# Fitting a minibinder to a DUF29 protein

How does a small protein recognise a surface where oily and charged groups lie side by side? Our target, a DUF29 domain-containing protein from Cyanophyceae, presents a largely helical site with leucines and isoleucine among acidic and basic residues. Covering hydrocarbon is generally favorable, but taking water away from a charge is costly unless a partner replaces it.

Target sequence: DLDNLDLDNLIEELESLGRNDLNKVRSLLRQIIIHILLLEYCQEEHDRNYRHWQGEIIAFRDDLNNSLTNTLKNKLVQELAHIYNVAVKVVVQKTGLASNLFPDNCPYSLEQLFDDNWYPQK

Starting minibinder, 70 residues: QSYASLTEPERRALREQPRAKRLELMLRAGRLIGMPEAEVQRRFDGYLAQGMKPQEAAEEFFRKAQERLQ

This is the structural model for those sequences.
């Protein structure tokens, strides 16, 4: 049926838009983790930078939470370990801190990472 | 250009573009199933008012559109 084929084409366009949403939330979560790691582990720069890092986290969380769906959240659950590992590599490169300072497994839950009011303890 | 490097007005514009694109697809689907544009708009607004994001609202709309063609 031509109407079924045309509808299938529109569904494929919608699915492409959904993949763009996934790429966006992946990037936002990575940035949140990077800045959370800076807050927790980059102590020598903390007093000078924490307002900037917290400001970035606020903006990233707002954008992430406006974009999340249950489907995207489930995909982030599956990908958290990888996103964390990349975030650690970025932080190590930017700061020169020893990589063994960072836990092998992500020490943060997604609930903490999404929570506008949560920051790591010193 | 990274999403995180954008200004707040640029980020807002990017958030609004996805809504418009979903509605456009829904209006095209509505034509296929004989649904007037006003009804498509009302359904979209209703889903959004329920707390659905634009992608979720469009997915629900298309699921029902497929049922009508069967």
């Amino acid at each position: 049926d031509l109407d079924n084929l045309d509808l299938d084409n529109l569904i494929e366009e919608l699915e492409s838009l959904g993949r763009n949403d996934l790429n966006k939330v992946r990037s936002l979560l990575r940035q949140i983790i990077i800045h959370i790691l800076l807050l927790e582990y980059c102590q020598e720069e903390h007093d000078r930078n924490y307002r900037h890092w917290q400001g970035e986290i606020i903006a990233f969380r707002d954008d992430l939470n406006n974009s999340l769906t249950n489907t995207l959240k489930n995909k982030l659950v599956q990908e958290l370990a990888h996103i964390y590992n990349v975030a650690v590599k970025v932080v190590v490169q930017k700061t020169g801190l020893a990589s063994n300072l960072f836990p092998d497994n992500c020490p943060y839950s997604l609930e903490q990472l999404f929570d506008d009011n949560w920051y790591p303890q010193k | 250009q990274s999403y995180a490097s954008l200004t707040e007005p640029e980020r807002r514009a990017l958030r609004e573009q996805p809504r418009a694109k979903r509605l456009e697809l829904m209006l095209r689907a509505g034509r296929l199933i004989g649904m007037p544009e006003a009804e498509v708009q009302r359904r979209f607004d209703g889903y959004l008012a329920q707390g659905m994001k634009p992608q979720e609202a469009a997915e629900e709309f298309f699921r029902k559109a497929q049922e009508r063609l069967q």

All structures and outcomes here are computed, and none is measured. Each step mutates the working design, meaning the best so far, and is judged against it.

## The leucine-rich face and its borders

What do you predict Ala58Lys in the binder does to target engagement?

Result: Probably far weaker engagement. Ala58, in the binder's third helix, rests against target Leu14. With lysine there, no reliable bound arrangement emerges, suggesting that a long, charged side chain does not suit this nonpolar spot. The mutation is dropped.

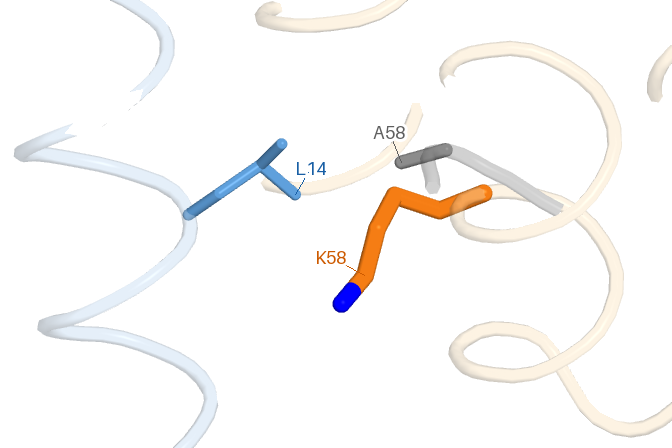
Binder Ala58Lys beside target Leu14, with the old side chain gray, the new one orange and the target blue. In every panel, a dashed line is a polar contact in that particular model; the text goes by what most predictions agree on, which may be fewer bonds.

Is Gln17Glu + Gln55Glu expected to be deleterious to binding?

Result: Yes, deleterious in the model, so neither is kept. Binder position 17 has no lasting target contact in either form. Binder Gln55 lies against target Leu14 and hydrogen-bonds to its backbone, whereas Glu55 loses these contacts and brings negative charge near target Asp21. Binder Lys53 also leaves target Asn66. Repulsion is a plausible cause, though the mutations are not separated.

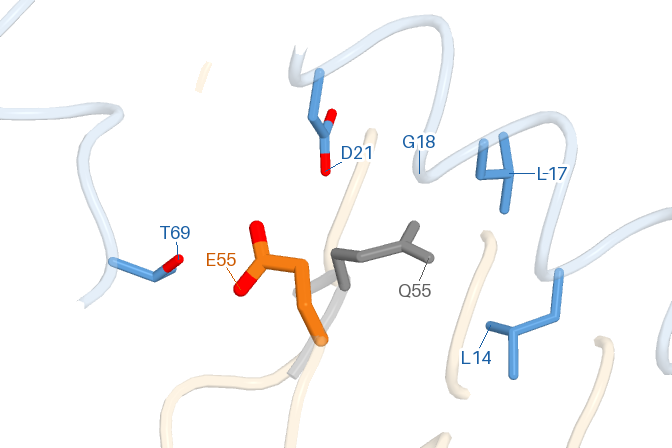
Binder Gln55Glu with target Leu14, Leu17, Gly18, Asp21 and Thr69.

Is the Ala4Gln + Phe62Leu variant predicted to bind more tightly than the working design?

Result: No; predicted binding is weaker, and the pair is discarded. Binder position 4 loses its contact with target Phe60. Binder Leu62 still meets target Leu10, Ile11 and Leu14, but lacks the ring's reach to Leu7. Elsewhere, binder Lys53 loses its hydrogen bond to the target Leu68 backbone, and binder Gln66 parts from target Ile11. This step alone cannot assign the blame.

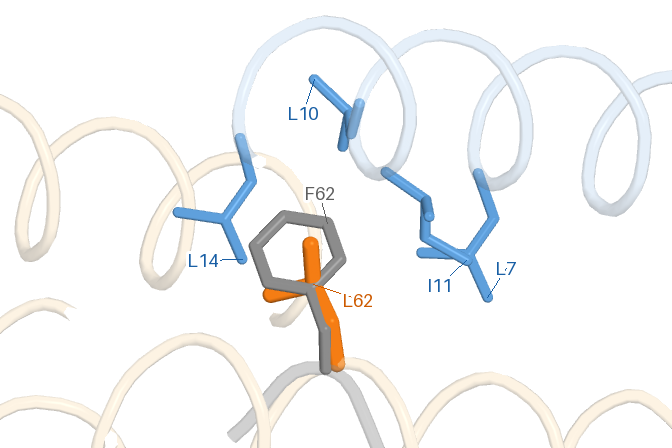
Binder Phe62Leu among target Leu7, Leu10, Ile11 and Leu14.

Is Tyr3Trp harmful or helpful to the modelled complex?

Result: Neither; it is predicted to be roughly neutral. Tyr3, in the binder's opening loop, lies against target Lys24, Leu28 and Asp63 and hydrogen-bonds to Asp63. Tryptophan retains only Lys24 and Leu28, so a large ring may matter more than the hydrogen bond. Tyrosine stays.

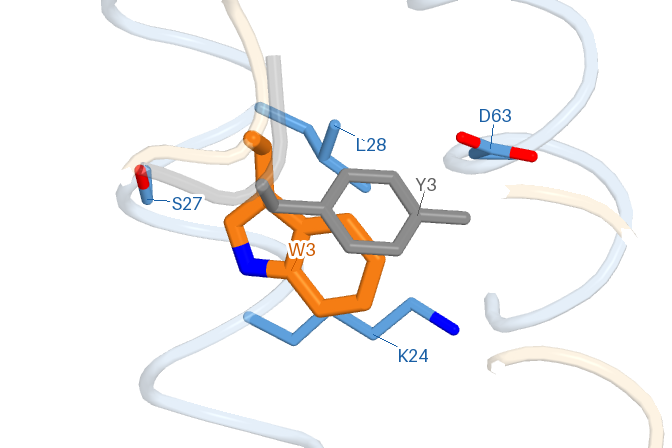
Binder Tyr3Trp with target Lys24, Ser27, Leu28 and Asp63.

What is the predicted binding outcome of Arg22Trp?

Result: A large predicted reduction, so arginine stays. Arg22, in the binder's first helix, leans on target Leu17, hydrogen-bonds to its backbone and forms a salt bridge with target Asp21. The tryptophan variant cannot be placed on the target with confidence. Losing the charge and adding a rigid, bulky ring may both contribute.

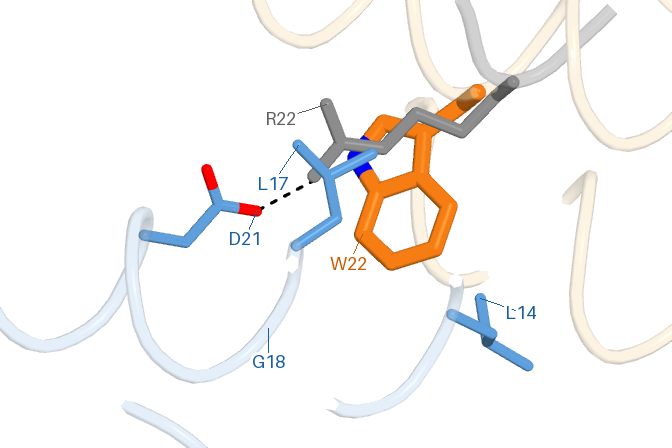
Binder Arg22Trp with target Leu14, Leu17, Gly18 and Asp21.

Would you expect Phe62Gln to improve or spoil binding?

Result: It is predicted to spoil it badly, and is rejected. Binder Phe62 nestles among target Leu7, Leu10, Ile11 and Leu14, while the glutamine variant gives no dependable complex. A polar amide is presumably a poor partner for side chains that offer it no hydrogen bonds.

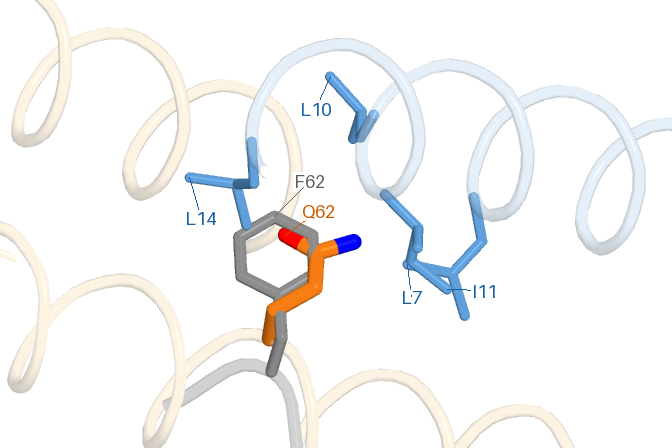
Binder Phe62Gln among target Leu7, Leu10, Ile11 and Leu14.

## The polar edges of the site

Can you predict the consequence of Ser2Asp + Gln66Arg for target engagement?

Result: Probably stronger engagement, and both mutations enter the working design. Binder Ser2 has no regular partner, but Asp2 hydrogen-bonds to target Ser27 and pairs with target Arg30. The backbone of binder Ala4 also gains a hydrogen bond to that serine.

At binder position 66, arginine keeps glutamine's contact with target Leu7, gives up Ile11, and adds a hydrogen bond to Asn4 and a salt bridge to Asp8. Each new charge meets an opposite one, which may explain the gain, but neither can be credited alone.

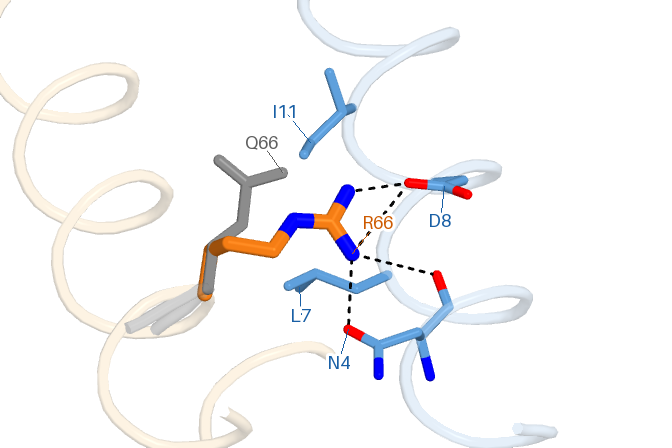
Binder Gln66Arg with target Asn4, Leu7, Asp8 and Ile11.

Is Lys53Ser deleterious to predicted binding?

Result: No, it is neutral in the model, and lysine remains. Binder Lys53 reaches from a loop to target Asn66 and Thr69 and hydrogen-bonds to the Leu68 backbone. Serine only grazes Thr69. Meanwhile binder Glu56 trades its contact with target Thr69 for a hydrogen bond to Thr71, so this edge seems adaptable.

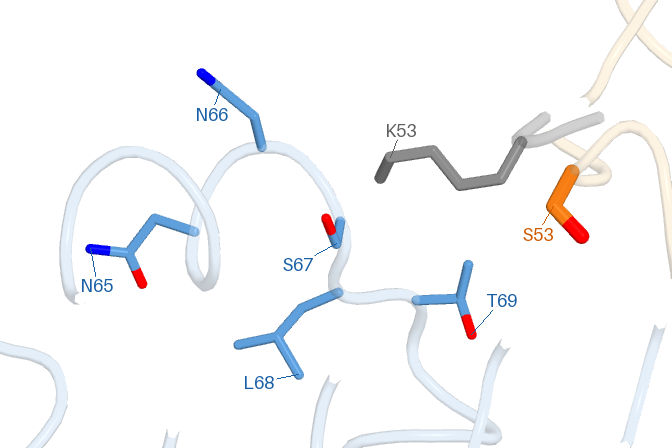
Binder Lys53Ser beside the target stretch from Asn65 to Thr69.

Should we expect the Lys53Asn variant to bind more tightly than the working design?

Result: No, computed binding is essentially unchanged, and the mutation is not adopted. Asparagine keeps only the contact with target Thr69. Binder Glu56 loses that same threonine, and binder Leu32 loses target Leu7. With no new hydrogen bond to compensate this time, the lysine's contacts look dispensable.

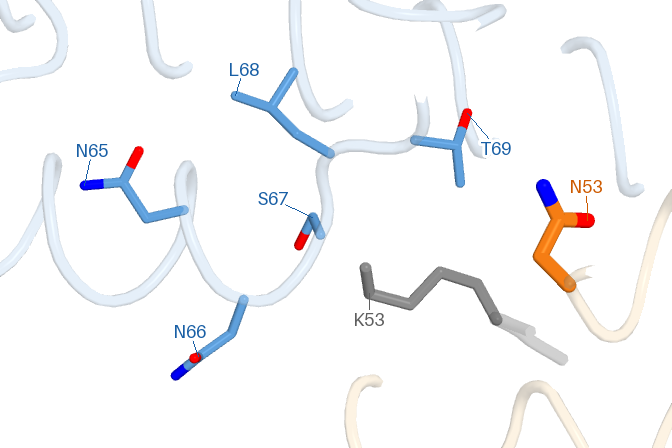
Binder Lys53Asn beside target Asn65, Asn66, Ser67, Leu68 and Thr69.

## The binder's first helix and opening loop

Is Pro18Ala harmful or helpful to the modelled complex?

Result: Helpful, by a large predicted margin, and it joins the working design. Binder Pro18 makes no persistent target contact, and alanine merely brushes target Leu17 and Lys24. The firmer gains lie elsewhere: binder Ala4 meets target Leu28, while binder Arg11 settles against target Phe60 and forms a salt bridge with Asp63.

Proline restricts the backbone and lacks the amide hydrogen used in helical hydrogen bonds. Replacing it may let the first helix adjust and present other side chains more favorably.

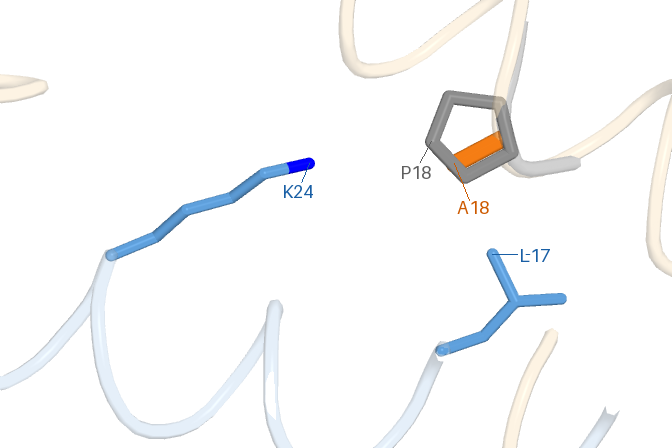
Binder Pro18Ala near target Leu17 and Lys24.

What binding outcome do you expect from Lys21Ala?

Result: No meaningful predicted shift, so lysine stays. In the current working design, binder Lys21 forms a salt bridge with target Glu13 and touches Leu17. Alanine keeps only the leucine contact. The bridge may add little because water competes for both charges.

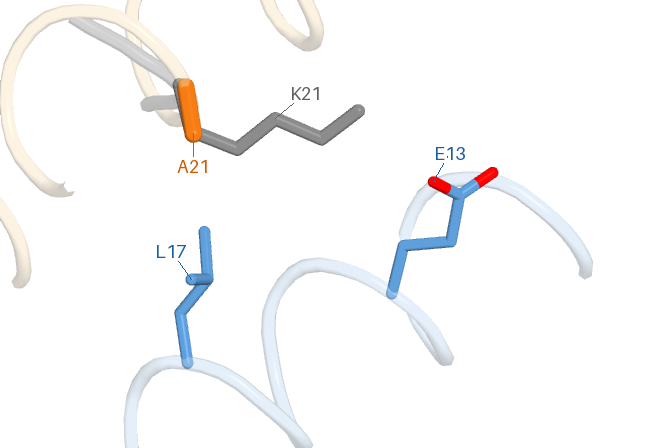
Binder Lys21Ala with target Glu13 and Leu17.

Could you say whether Tyr3Phe + Arg19Met tends to improve or spoil predicted binding?

Result: It seems to do neither in the model, and the pair is left behind. Binder Phe3 keeps target Lys24 and Leu28, loses Asp63 and gains a backbone hydrogen bond to Ser27. Binder position 19 has no stable target partner before or after. As with tryptophan, an aromatic ring without the hydroxyl appears sufficient at position 3.

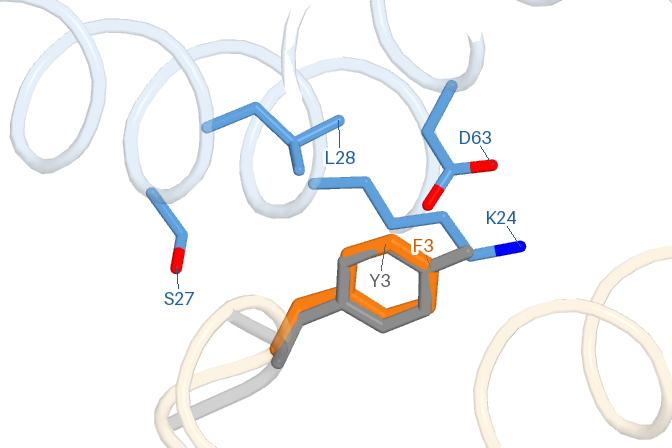
Binder Tyr3Phe with target Lys24, Ser27, Leu28 and Asp63.

## Along the target's amino-terminal helix

What do you predict for target engagement with Phe62Leu alone?

Result: Probably no change in engagement, and phenylalanine is retained. Binder Leu62 again keeps target Leu10, Ile11 and Leu14 while losing Leu7, and binder Glu59 now touches target Leu14. Set beside glutamine, this suggests that the position needs hydrophobic bulk more than aromaticity. It also casts suspicion on Ala4Gln in the earlier pair, although the working design has since changed.

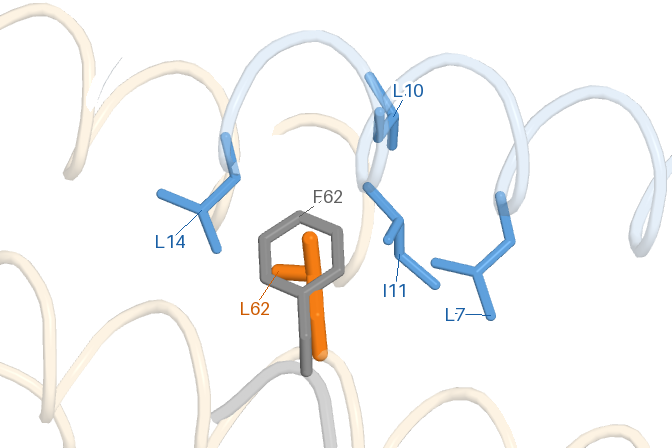
Binder Phe62Leu with target Leu7, Leu10, Ile11 and Leu14.

Is Leu32Ile + Ala58Glu expected to be deleterious to binding?

Result: Yes, it is predicted to be severely deleterious, and neither is kept. Binder position 32 shifts from target Asp6 and Leu7 to Asp3, Asp6 and Leu10. Binder Glu58 loses alanine's contact with target Leu14, and binder Gln55 loses both its packing and its hydrogen bond there. Binder Lys53 also leaves target Asn66.

Given the earlier lysine result, a long, charged residue at position 58 is the likelier culprit, but Leu32Ile is never tested alone.

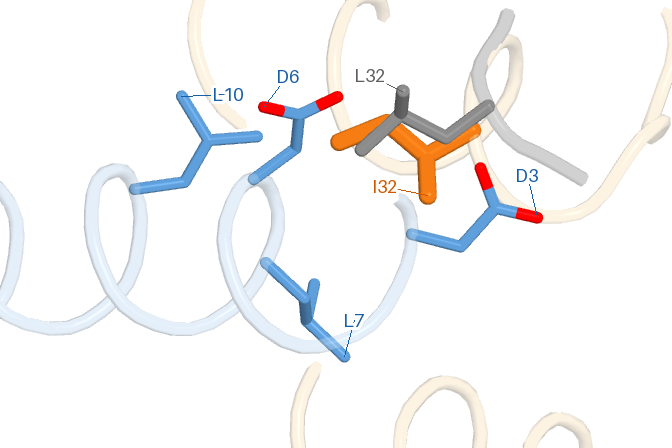
Binder Leu32Ile with target Asp3, Asp6, Leu7 and Leu10.

Is the Lys21His variant modelled to bind more tightly than the working design?

Result: No, predicted binding is essentially unchanged, and lysine stays. Like alanine, histidine at binder position 21 touches target Leu17 without bridging to Glu13. This supports the inference that the charge pair is optional.

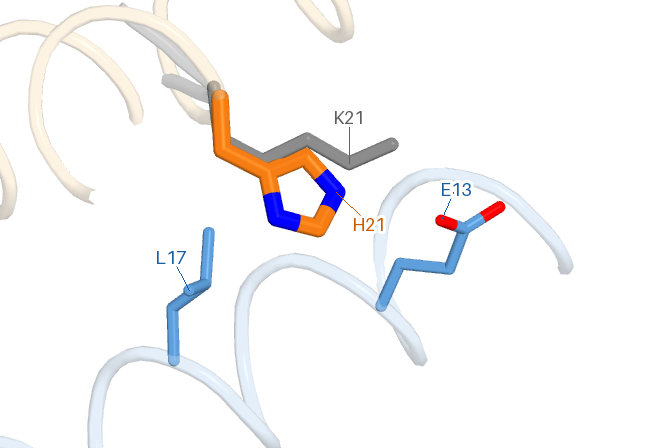
Binder Lys21His with target Glu13 and Leu17.

## The binder's loops and the middle of the site

Is Met52Leu harmful or helpful to the modelled complex?

Result: Neither; the prediction is roughly neutral, and methionine remains. Neither side chain at this binder loop position engages the target consistently, so the conservative swap probably has little to alter.

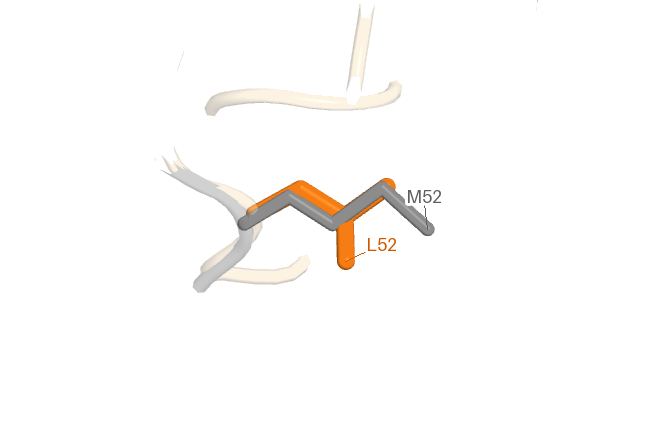
Binder Met52Leu, with no target residue close enough to draw.

What is the predicted binding outcome of Tyr3Ala + Lys53Ser?

Result: A large predicted reduction, and the pair is rejected. Binder Ala3 loses the ring's contacts with target Lys24, Leu28 and Asp63, and only skims the target's Glu56 and Ala59. Its neighbors let go too: binder Asp2 loses target Ser27 and Arg30, and binder Ala4 loses its backbone hydrogen bond to that serine.

Binder Ser53 gives up target Asn66 and the hydrogen bonds to the Asn65 and Leu68 backbones, keeping a faint touch on Thr69. Binder Glu59 gains target Leu14. Since Lys53Ser alone is neutral in an earlier working design, the missing ring is the likelier cause. It may hold the whole opening loop in place.

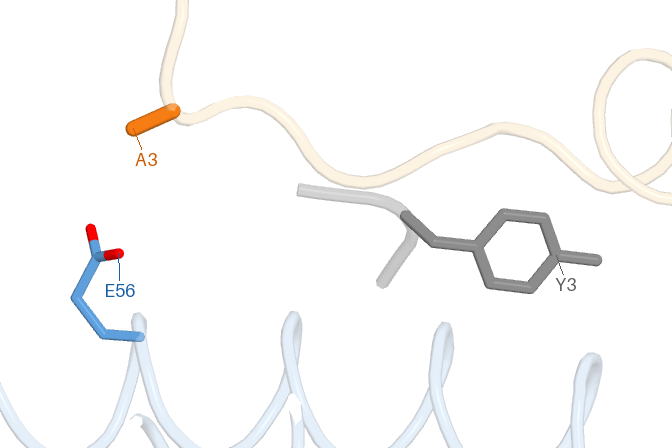
Binder Tyr3Ala near target Glu56, with the old binder laid onto the new pose.

Would you expect Arg22Ala to improve or spoil binding?

Result: It is predicted to spoil it, so arginine is retained. Binder Ala22 loses the salt bridge to target Asp21 and scarcely reaches Leu17, although binder Glu59 gains contact with target Leu14. The setback is milder than with tryptophan, suggesting that arginine's contacts have value and that ill-fitting bulk adds a further cost.

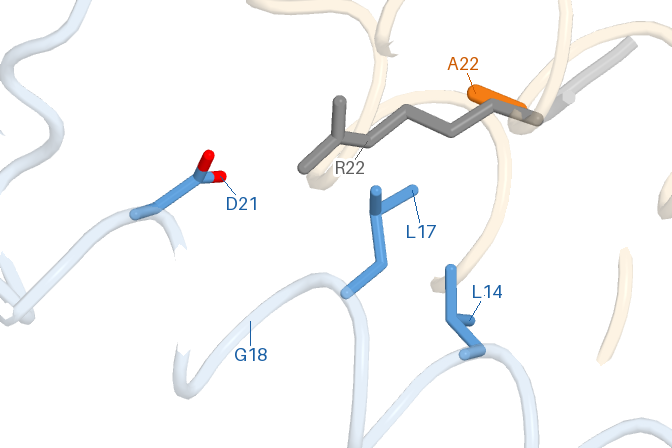
Binder Arg22Ala with target Leu14, Leu17, Gly18 and Asp21.

## The whole interface

The best design overall carries Ser2Asp + Pro18Ala + Gln66Arg. It is predicted to bind far better than the starting design, and its interface is modelled with confidence.

Final sequence: QDYASLTEPERRALREQARAKRLELMLRAGRLIGMPEAEVQRRFDGYLAQGMKPQEAAEEFFRKARERLQ

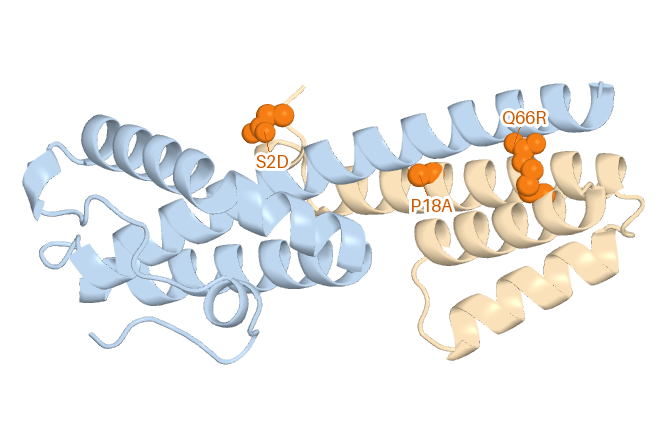
The final complex, with the target pale blue, the binder pale orange and the side chains from Ser2Asp + Pro18Ala + Gln66Arg as orange spheres.

What does this target want from a binder? The predictions favor nonpolar cover for target Leu7, Leu10, Ile11 and Leu14, with phenylalanine or leucine at binder position 62 and a small alanine at 58. They also favor an aromatic ring at binder position 3 against target Lys24 and Leu28, where tyrosine, tryptophan and phenylalanine all appear to serve.

Around those patches, the predictions favor matched charges: binder Arg22 opposite target Asp21 and, tested only together, binder Asp2 and Arg66 opposite target Arg30 and Asp8. Alanine is strongly preferred to proline at binder position 18, apparently through contacts made elsewhere. Binder positions 21, 52 and 53 tolerate the single mutations tried.

The predictions disfavor long, charged residues at binder position 58, a polar amide at 62, and tryptophan or alanine at 22. On the less direct evidence of paired mutations, they also argue against removing the ring at 3, putting glutamine at 4, or placing an acid at 55 near target Asp21.